# A helical minibinder against bacterioferritin

## The starting interface

The starting design is a 67-residue minibinder whose two helices and connecting loop lie against bacterioferritin, a bacterial iron-storage protein.

Target: MKGNKTIISKLNQLLTQELTAMDIYFLHSRIYQDYGLTKLFERINHEMTDETGHASLLMERILFLEGMPELGTRAPYTLTTDVKEMIQVELNYEYENSKLLKEVIATCEAEKDFGTREIIMTLLKDTEEDHINWLETQLGLIDKIGIERYLQSASQP

Starting design: GLSPEEREEIREEIRALRFDIRILSDWLRNGPPSAASEGEKRRVYRAFRRIRRKLIRRLEELRRLLQ

In silico complex, binder last:
Amino acid sequence: MKGNKTIISKLNQLLTQELTAMDIYFLHSRIYQDYGLTKLFERINHEMTDETGHASLLMERILFLEGMPELGTRAPYTLTTDVKEMIQVELNYEYENSKLLKEVIATCEAEKDFGTREIIMTLLKDTEEDHINWLETQLGLIDKIGIERYLQSASQP
Amino acid sequence: GLSPEEREEIREEIRALRFDIRILSDWLRNGPPSAASEGEKRRVYRAFRRIRRKLIRRLEELRRLLQ
Repeated sequence: MKGNKTIISKLNQLLTQELTAMDIYFLHSRIYQDYGLTKLFERINHEMTDETGHASLLMERILFLEGMPELGTRAPYTLTTDVKEMIQVELNYEYENSKLLKEVIATCEAEKDFGTREIIMTLLKDTEEDHINWLETQLGLIDKIGIERYLQSASQP
Repeated sequence: GLSPEEREEIREEIRALRFDIRILSDWLRNGPPSAASEGEKRRVYRAFRRIRRKLIRRLEELRRLLQ
């Protein structure tokens, strides 16, 4: 089906963000694993897998609309090895992704592309209700019990 | 020796290690643009070189078990 060029362009912006999130989550999860923070490693590695699924859905939709997926582009992100800063980087990136998802939903409504809208609504739900919610909970725990007690808890399976 | 189940578990771990080593090697070679300071970049690169070395040692250990 020949799709709207504006929609395809927006889907490729989302794809770039999903691929960048995969990179962030891969890198951070291996640092958490190296630190012995097993709970963080397991969860963030799972988030990486979720982002892979999101990227796959975006690529399938772009191809269905007879667009070309952009696979070589990445957004910049902060490099750090401090655990609290790493969680904050993850959360900030999810906030940026949530913002773009909402912009794409609005564009889908304006262009009456309801098939794309349904796909993007699923990604938004996962992003806000699962990913953002969990990361906010982690930063809230750090604020309540301190980084040292948080790290002790995260080092246990 | 190793049971068929134990051999397959080792092969699965070898595949996972190869995947991680490839991604880390590619990142160390070509890493994406970053806003981080030179100090932050050096710390992250040092960490990933160390992690990659650990994974390579584990890979060689597992290969020896299958010999």

Binder helix 1 covers target Phe26 and Leu27, with a salt bridge to target Arg30. The binder's loop runs alongside target Tyr77 and Leu79. Helix 2 crosses target Leu27, Ile31 and Leu79 and pairs positive charges with target Asp34. All structures and binding changes described here are computed predictions, not observations. Substitutions are in the binder, each trial building on the running best.

## The loop and helix 2

Trial 1. The Ser34→Thr + Glu40→Arg variant is predicted to enhance affinity. Thr34 keeps serine's hydrogen bond to the target's Tyr77 backbone. Where Glu40 sat near the like-charged target Glu85, Arg40 forms a salt bridge, also touching target Leu79 and hydrogen-bonding to Thr80. Charge matching may help, though neither substitution is tested alone. Both are carried forward.

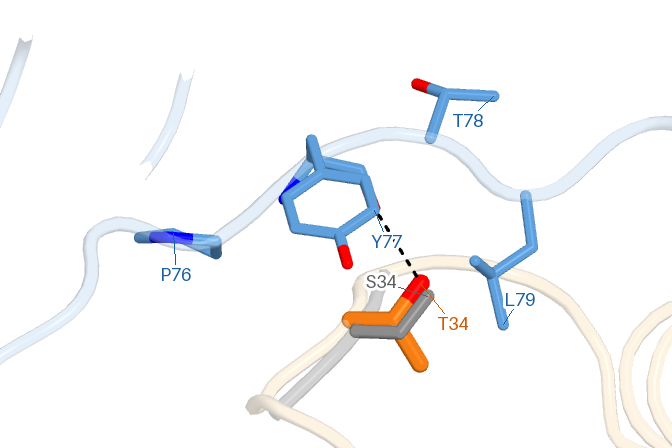
Ser34→Thr beside target Tyr77 and Leu79, with the old side chain gray, the new one orange and target residues blue. In every panel, a dashed line is a polar contact in that particular model; the text counts only contacts that most of the models share.

Trial 2. In predicted binding, Pro32→Val + Ala36→Ser improves on the running best. Val32 retains proline's contact with target Tyr77 and adds Leu79. Ser36 hydrogen-bonds to the backbone of that leucine, which alanine only grazed. Binder Trp27 trades these target residues for Asp23 and Phe26. The loop plausibly fits more closely, and both substitutions stay.

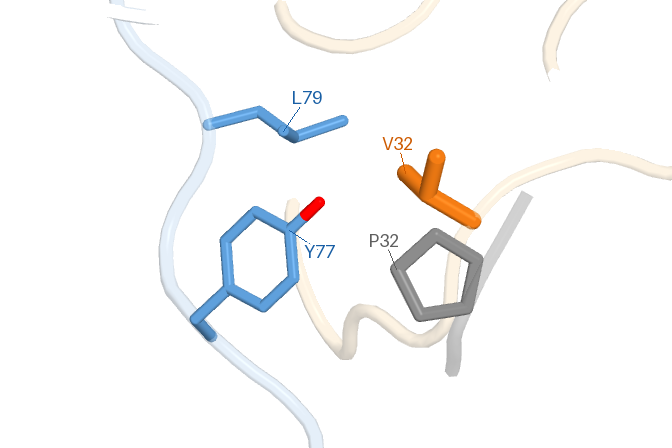
Pro32→Val with target Tyr77 and Leu79.

Trial 3. With Thr34→Asp + Ile51→Val, modelled affinity falls sharply. Asp34 in the binder lacks threonine's hydrogen bond to the target's Tyr77 backbone, and neighbouring Pro33 also loses hold of that residue. The shorter Val51 gives up target Arg30 and Ile31, reaching only Asp34. Either loss could be responsible.

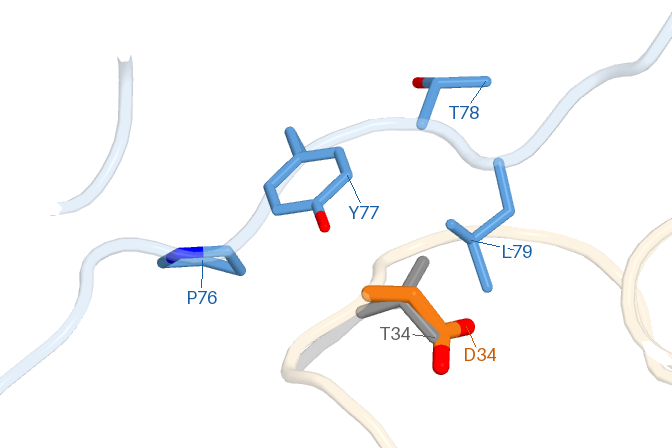
Thr34→Asp beside target Pro76 through Leu79.

Trial 4. Arg40→Phe + Phe48→Leu seems, by prediction, to hurt binding badly. No reliable pose emerges, so the new contacts are unknown. Phenylalanine cannot reproduce arginine's polar bonds to target Leu79, Thr80 and Glu85, while leucine offers target Leu27 a smaller surface.

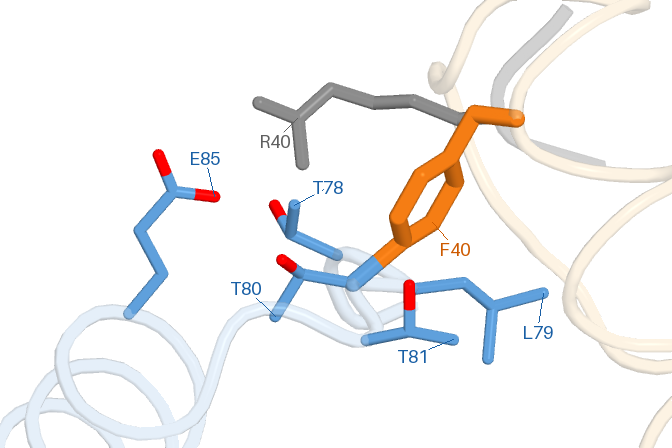
Arg40→Phe near target Leu79, Thr80 and Glu85.

Trial 5. The Pro33→Ala + Arg63→Gln variant is computed to reduce affinity greatly. Proline lay along target Ala75, Pro76 and Tyr77; alanine touches Tyr77 and Leu79 instead, and the backbone-to-backbone hydrogen bond with Tyr77 passes to binder Thr34. Position 63 has no steady contact in either form, suggesting that proline's rigid ring matters for placing the loop.

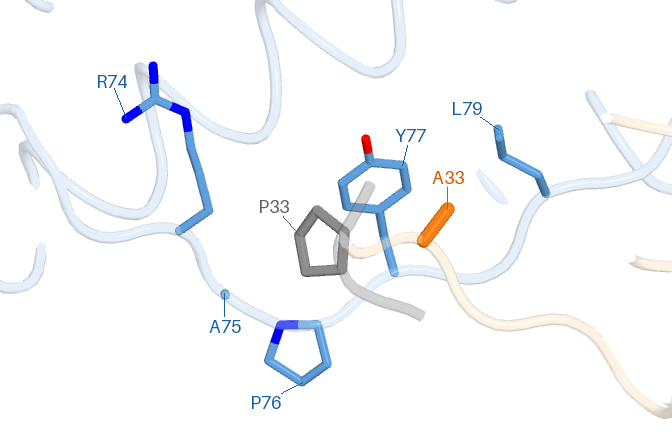
Pro33→Ala beside target Ala75, Pro76, Tyr77 and Leu79.

Trial 6. For predicted binding, Val44→Phe + Lys54→His is a long step backward. Phe44 adds target Ile31 to valine's contacts with Leu27, Leu79 and Thr80, but His54 only brushes target Asp34, where lysine formed a salt bridge. Binder Trp27 and Pro33 also lose contacts, perhaps because the bulky ring shifts the fit.

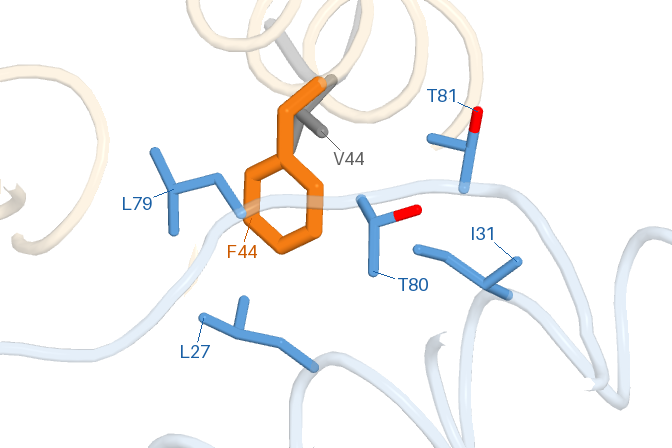
Val44→Phe among target Leu27, Ile31, Leu79 and Thr80.

## The helix faces and their loop anchors

Trial 7. When Leu24→Lys + Thr34→Val is introduced, expected affinity drops steeply. The complex cannot be placed with confidence. Lysine puts a charge where leucine met target Phe26, and valine, although shaped like threonine, has no hydroxyl to offer the target's Tyr77 backbone.

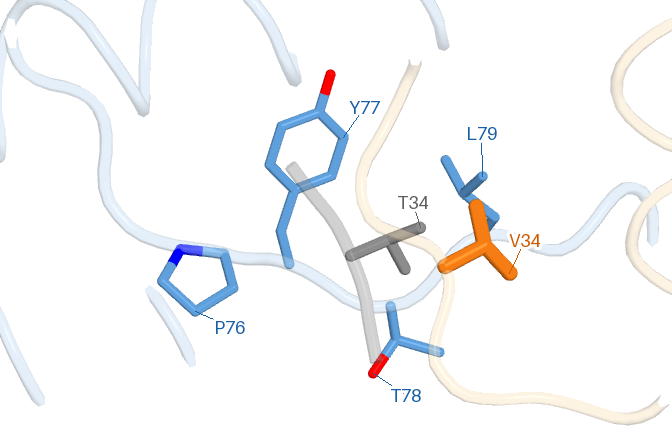
Thr34→Val, laid onto the earlier design's pose, near target Tyr77 and Leu79.

Trial 8. Thr34→Asn + Ile51→Phe appears very damaging to modelled binding. Again the pose is uncertain. Asparagine is polar but may not match threonine's geometry at target Tyr77, and phenylalanine may crowd the space isoleucine fills among target Arg30, Ile31 and Asp34.

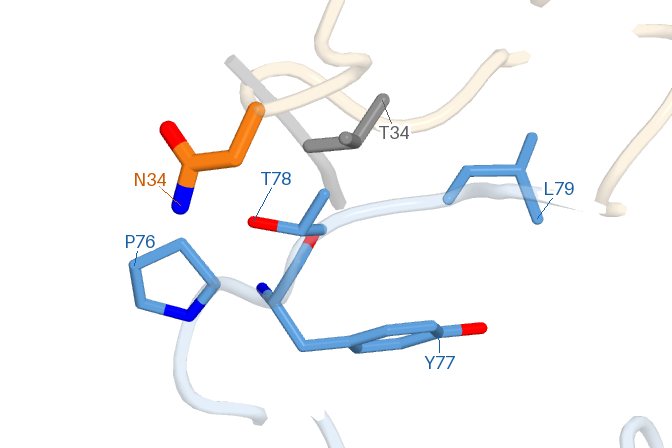
Thr34→Asn beside target Pro76 through Leu79.

Trial 9. The Asp20→Asn + Ile51→Val variant is predicted to lower affinity severely. No dependable pose results. Asparagine removes the charge that paired with target Arg30, and valine shortens a side chain that also touched it, so that patch may be weakened from both helices.

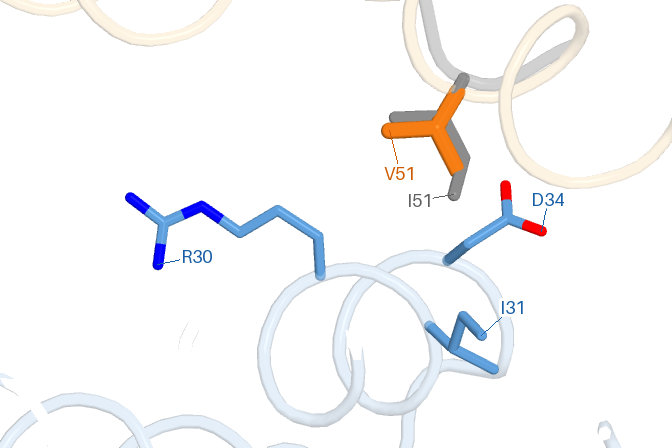
Ile51→Val, laid onto the earlier design's pose, with target Arg30, Ile31 and Asp34.

Trial 10. In computed binding, Phe19→Trp + Arg40→Tyr falls far behind the running best. Position 19 makes no lasting contact either way. Tyr40 merely skims target Leu79 and Glu85, without arginine's hydrogen bonds or salt bridge, and binder Leu24 leaves target Phe26. An aromatic ring seems a poor fit at position 40.

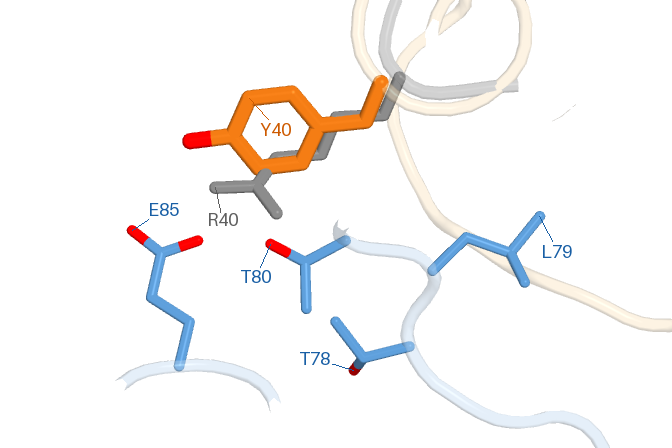
Arg40→Tyr near target Leu79, Thr80 and Glu85.

Trial 11. With Asp20→Glu + Leu24→Lys, predicted affinity declines steeply. The model finds no convincing pose. Glutamate preserves the charge facing target Arg30 but is longer, while lysine again replaces a hydrophobic partner of target Phe26. Their separate effects are unresolved.

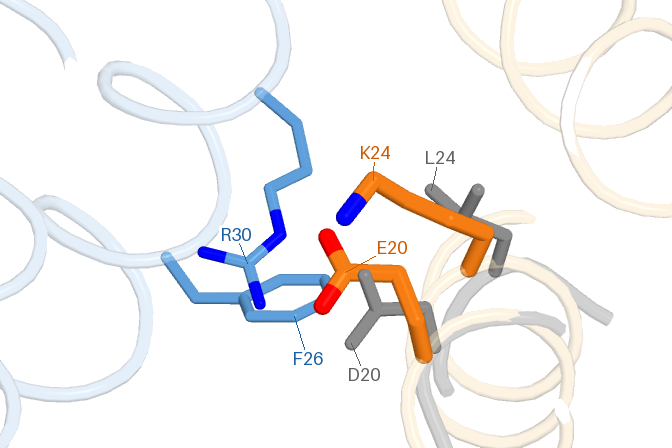
Asp20→Glu + Leu24→Lys, laid onto the earlier design's pose, with target Phe26 and Arg30.

Trial 12. Pro33→Val + Arg40→Tyr looks highly unfavorable for predicted binding. The pose is unreliable, but the pair removes both the proline resting on target Ala75 through Tyr77 and the arginine reaching target Thr80 and Glu85, possibly loosening both ends of that segment.

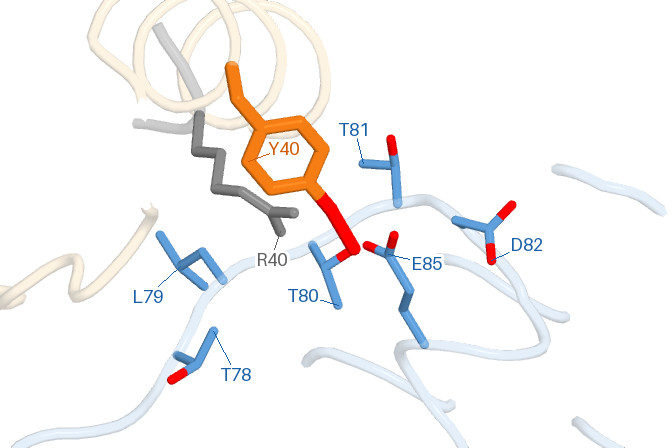
Arg40→Tyr beside target Thr78 through Asp82 and Glu85.

Trial 13. The Arg40→Leu + Ile51→Phe variant is expected to weaken binding greatly. No trustworthy placement emerges. Leucine has nothing polar for target Thr80 or Glu85, and phenylalanine may again be too large beside target Ile31.

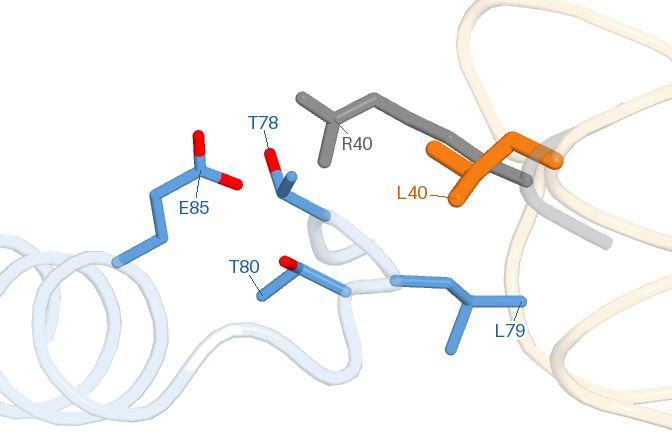
Arg40→Leu, laid onto the earlier design's pose, near target Leu79, Thr80 and Glu85.

Trial 14. In modelled binding, Ile23→Ser + Pro33→Ala is a major setback. With the pose unresolved, the explanation is tentative: serine withdraws hydrophobic surface from target Phe26, and alanine removes the ring that lay against target Ala75 through Tyr77.

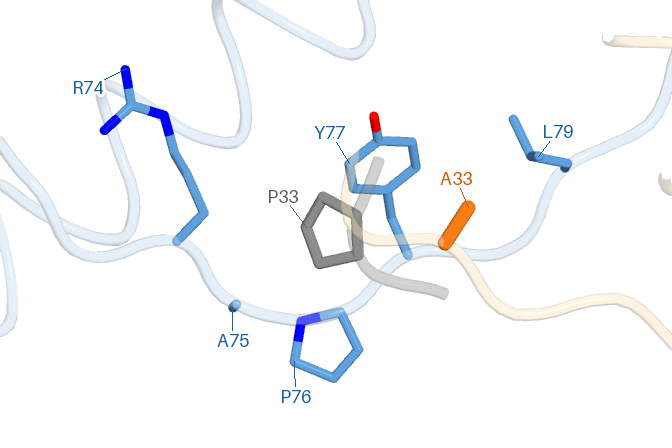
Pro33→Ala near target Arg74 through Tyr77 and Leu79.

## Around target Leu27 and Leu79

Trial 15. With Trp27→His + Arg40→Glu, predicted affinity holds about steady, and the running best stays. His27 keeps tryptophan's contacts with target Asp23 and Leu27 but loses Phe26. Glu40 gives up arginine's polar bonds and only grazes target Leu79. These losses do not explain the neutral result, which shows that the salt bridge to target Glu85 is not indispensable in the model.

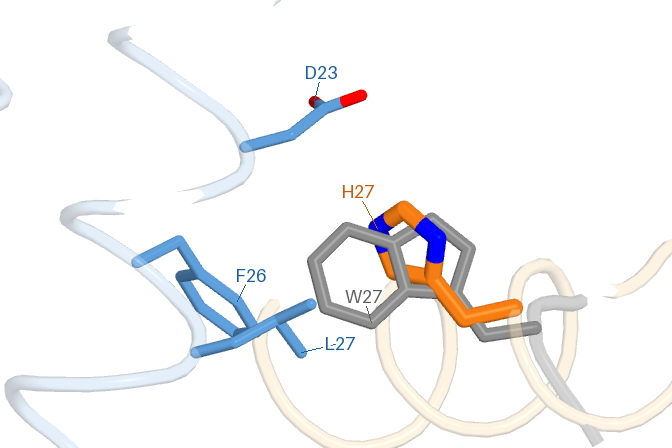
Trp27→His with target Asp23, Phe26 and Leu27.

Trial 16. Phe48→Met + Glu60→Ala seems to help predicted binding, and both are carried forward. Met48 rests on target Leu27, as phenylalanine did, and position 60 has no steady contact before or after. Binder Arg40 loses its hydrogen bond to the target's Leu79 backbone. The contacts do not account for the gain; flexible methionine may fit better, or alanine may stabilize the helix.

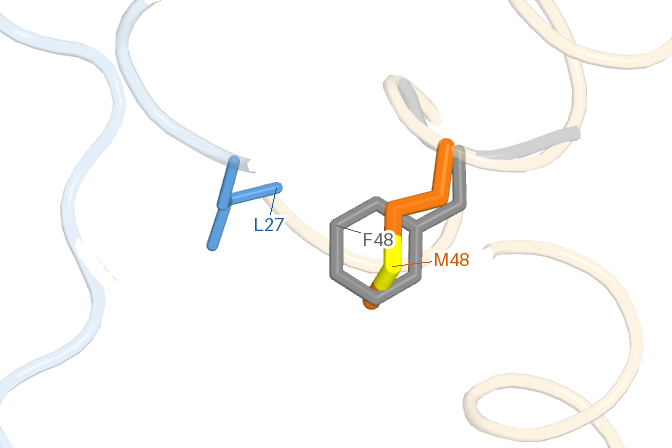
Phe48→Met against target Leu27.

Trial 17. The Ser36→Arg + Arg43→Asp variant is predicted to reduce affinity and is not kept. Arg36 leans on target Tyr77, forfeiting serine's hydrogen bond to the Leu79 backbone. Binder Pro33 loses target Ala75, Pro76 and its backbone bond to Tyr77. Position 43 scarcely reaches target Thr81 either way, so a displaced loop is the likelier cause.

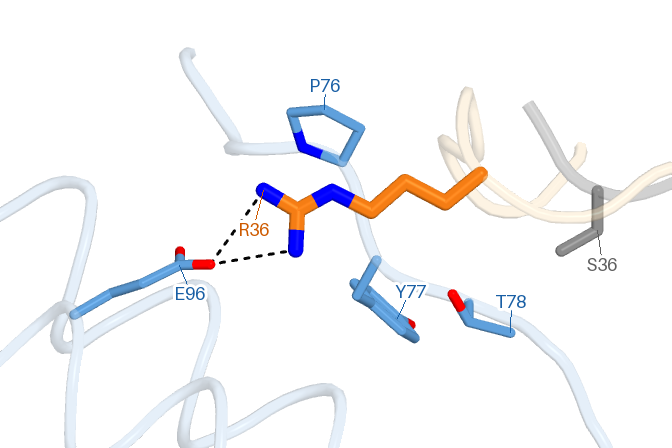
Ser36→Arg, with the old binder laid onto the new pose, near target Pro76, Tyr77, Thr78 and Glu96.

## The final interface

The best design comes from trial 16 and carries Pro32→Val + Ser34→Thr + Ala36→Ser + Glu40→Arg + Phe48→Met + Glu60→Ala. It is predicted to bind far better than the start, with a confidently modelled interface.

Final design: GLSPEEREEIREEIRALRFDIRILSDWLRNGVPTASSEGRKRRVYRAMRRIRRKLIRRLAELRRLLQ

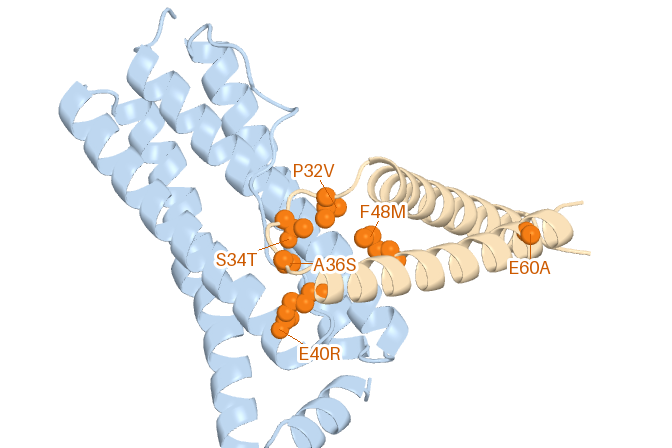
The final complex, with the target pale blue, the binder pale orange and side chains differing from the start as orange spheres.

Because substitutions came in pairs, individual preferences remain inferences. Along target Ala75 through Leu79, the predictions favor a closely fitted binder loop: hydrophobic Val32, rigid Pro33, and small hydroxyl side chains at 34 and 36 that bond to the target backbone. At binder position 40 they favor arginine facing target Thr80 and Glu85, although glutamate is tolerated alongside His27.

On the target's helical face, they favor binder Ile23, Leu24 and an aromatic residue at 27 around target Phe26 and Leu27, with Val44, Met48 and Ile51 as moderately sized hydrophobic partners for target Leu27 and Ile31. Complementary charges border this patch: binder Asp20 meets target Arg30, and binder Arg50 and Lys54 meet target Asp34.

The predictions argue against replacing binder Pro33, losing the hydroxyl at 34 or 36, placing aromatic or aliphatic residues at 40, adding bulk at 44, resizing Ile51, putting polar side chains at 23 or 24, and disturbing the salt bridges of Asp20 and Lys54.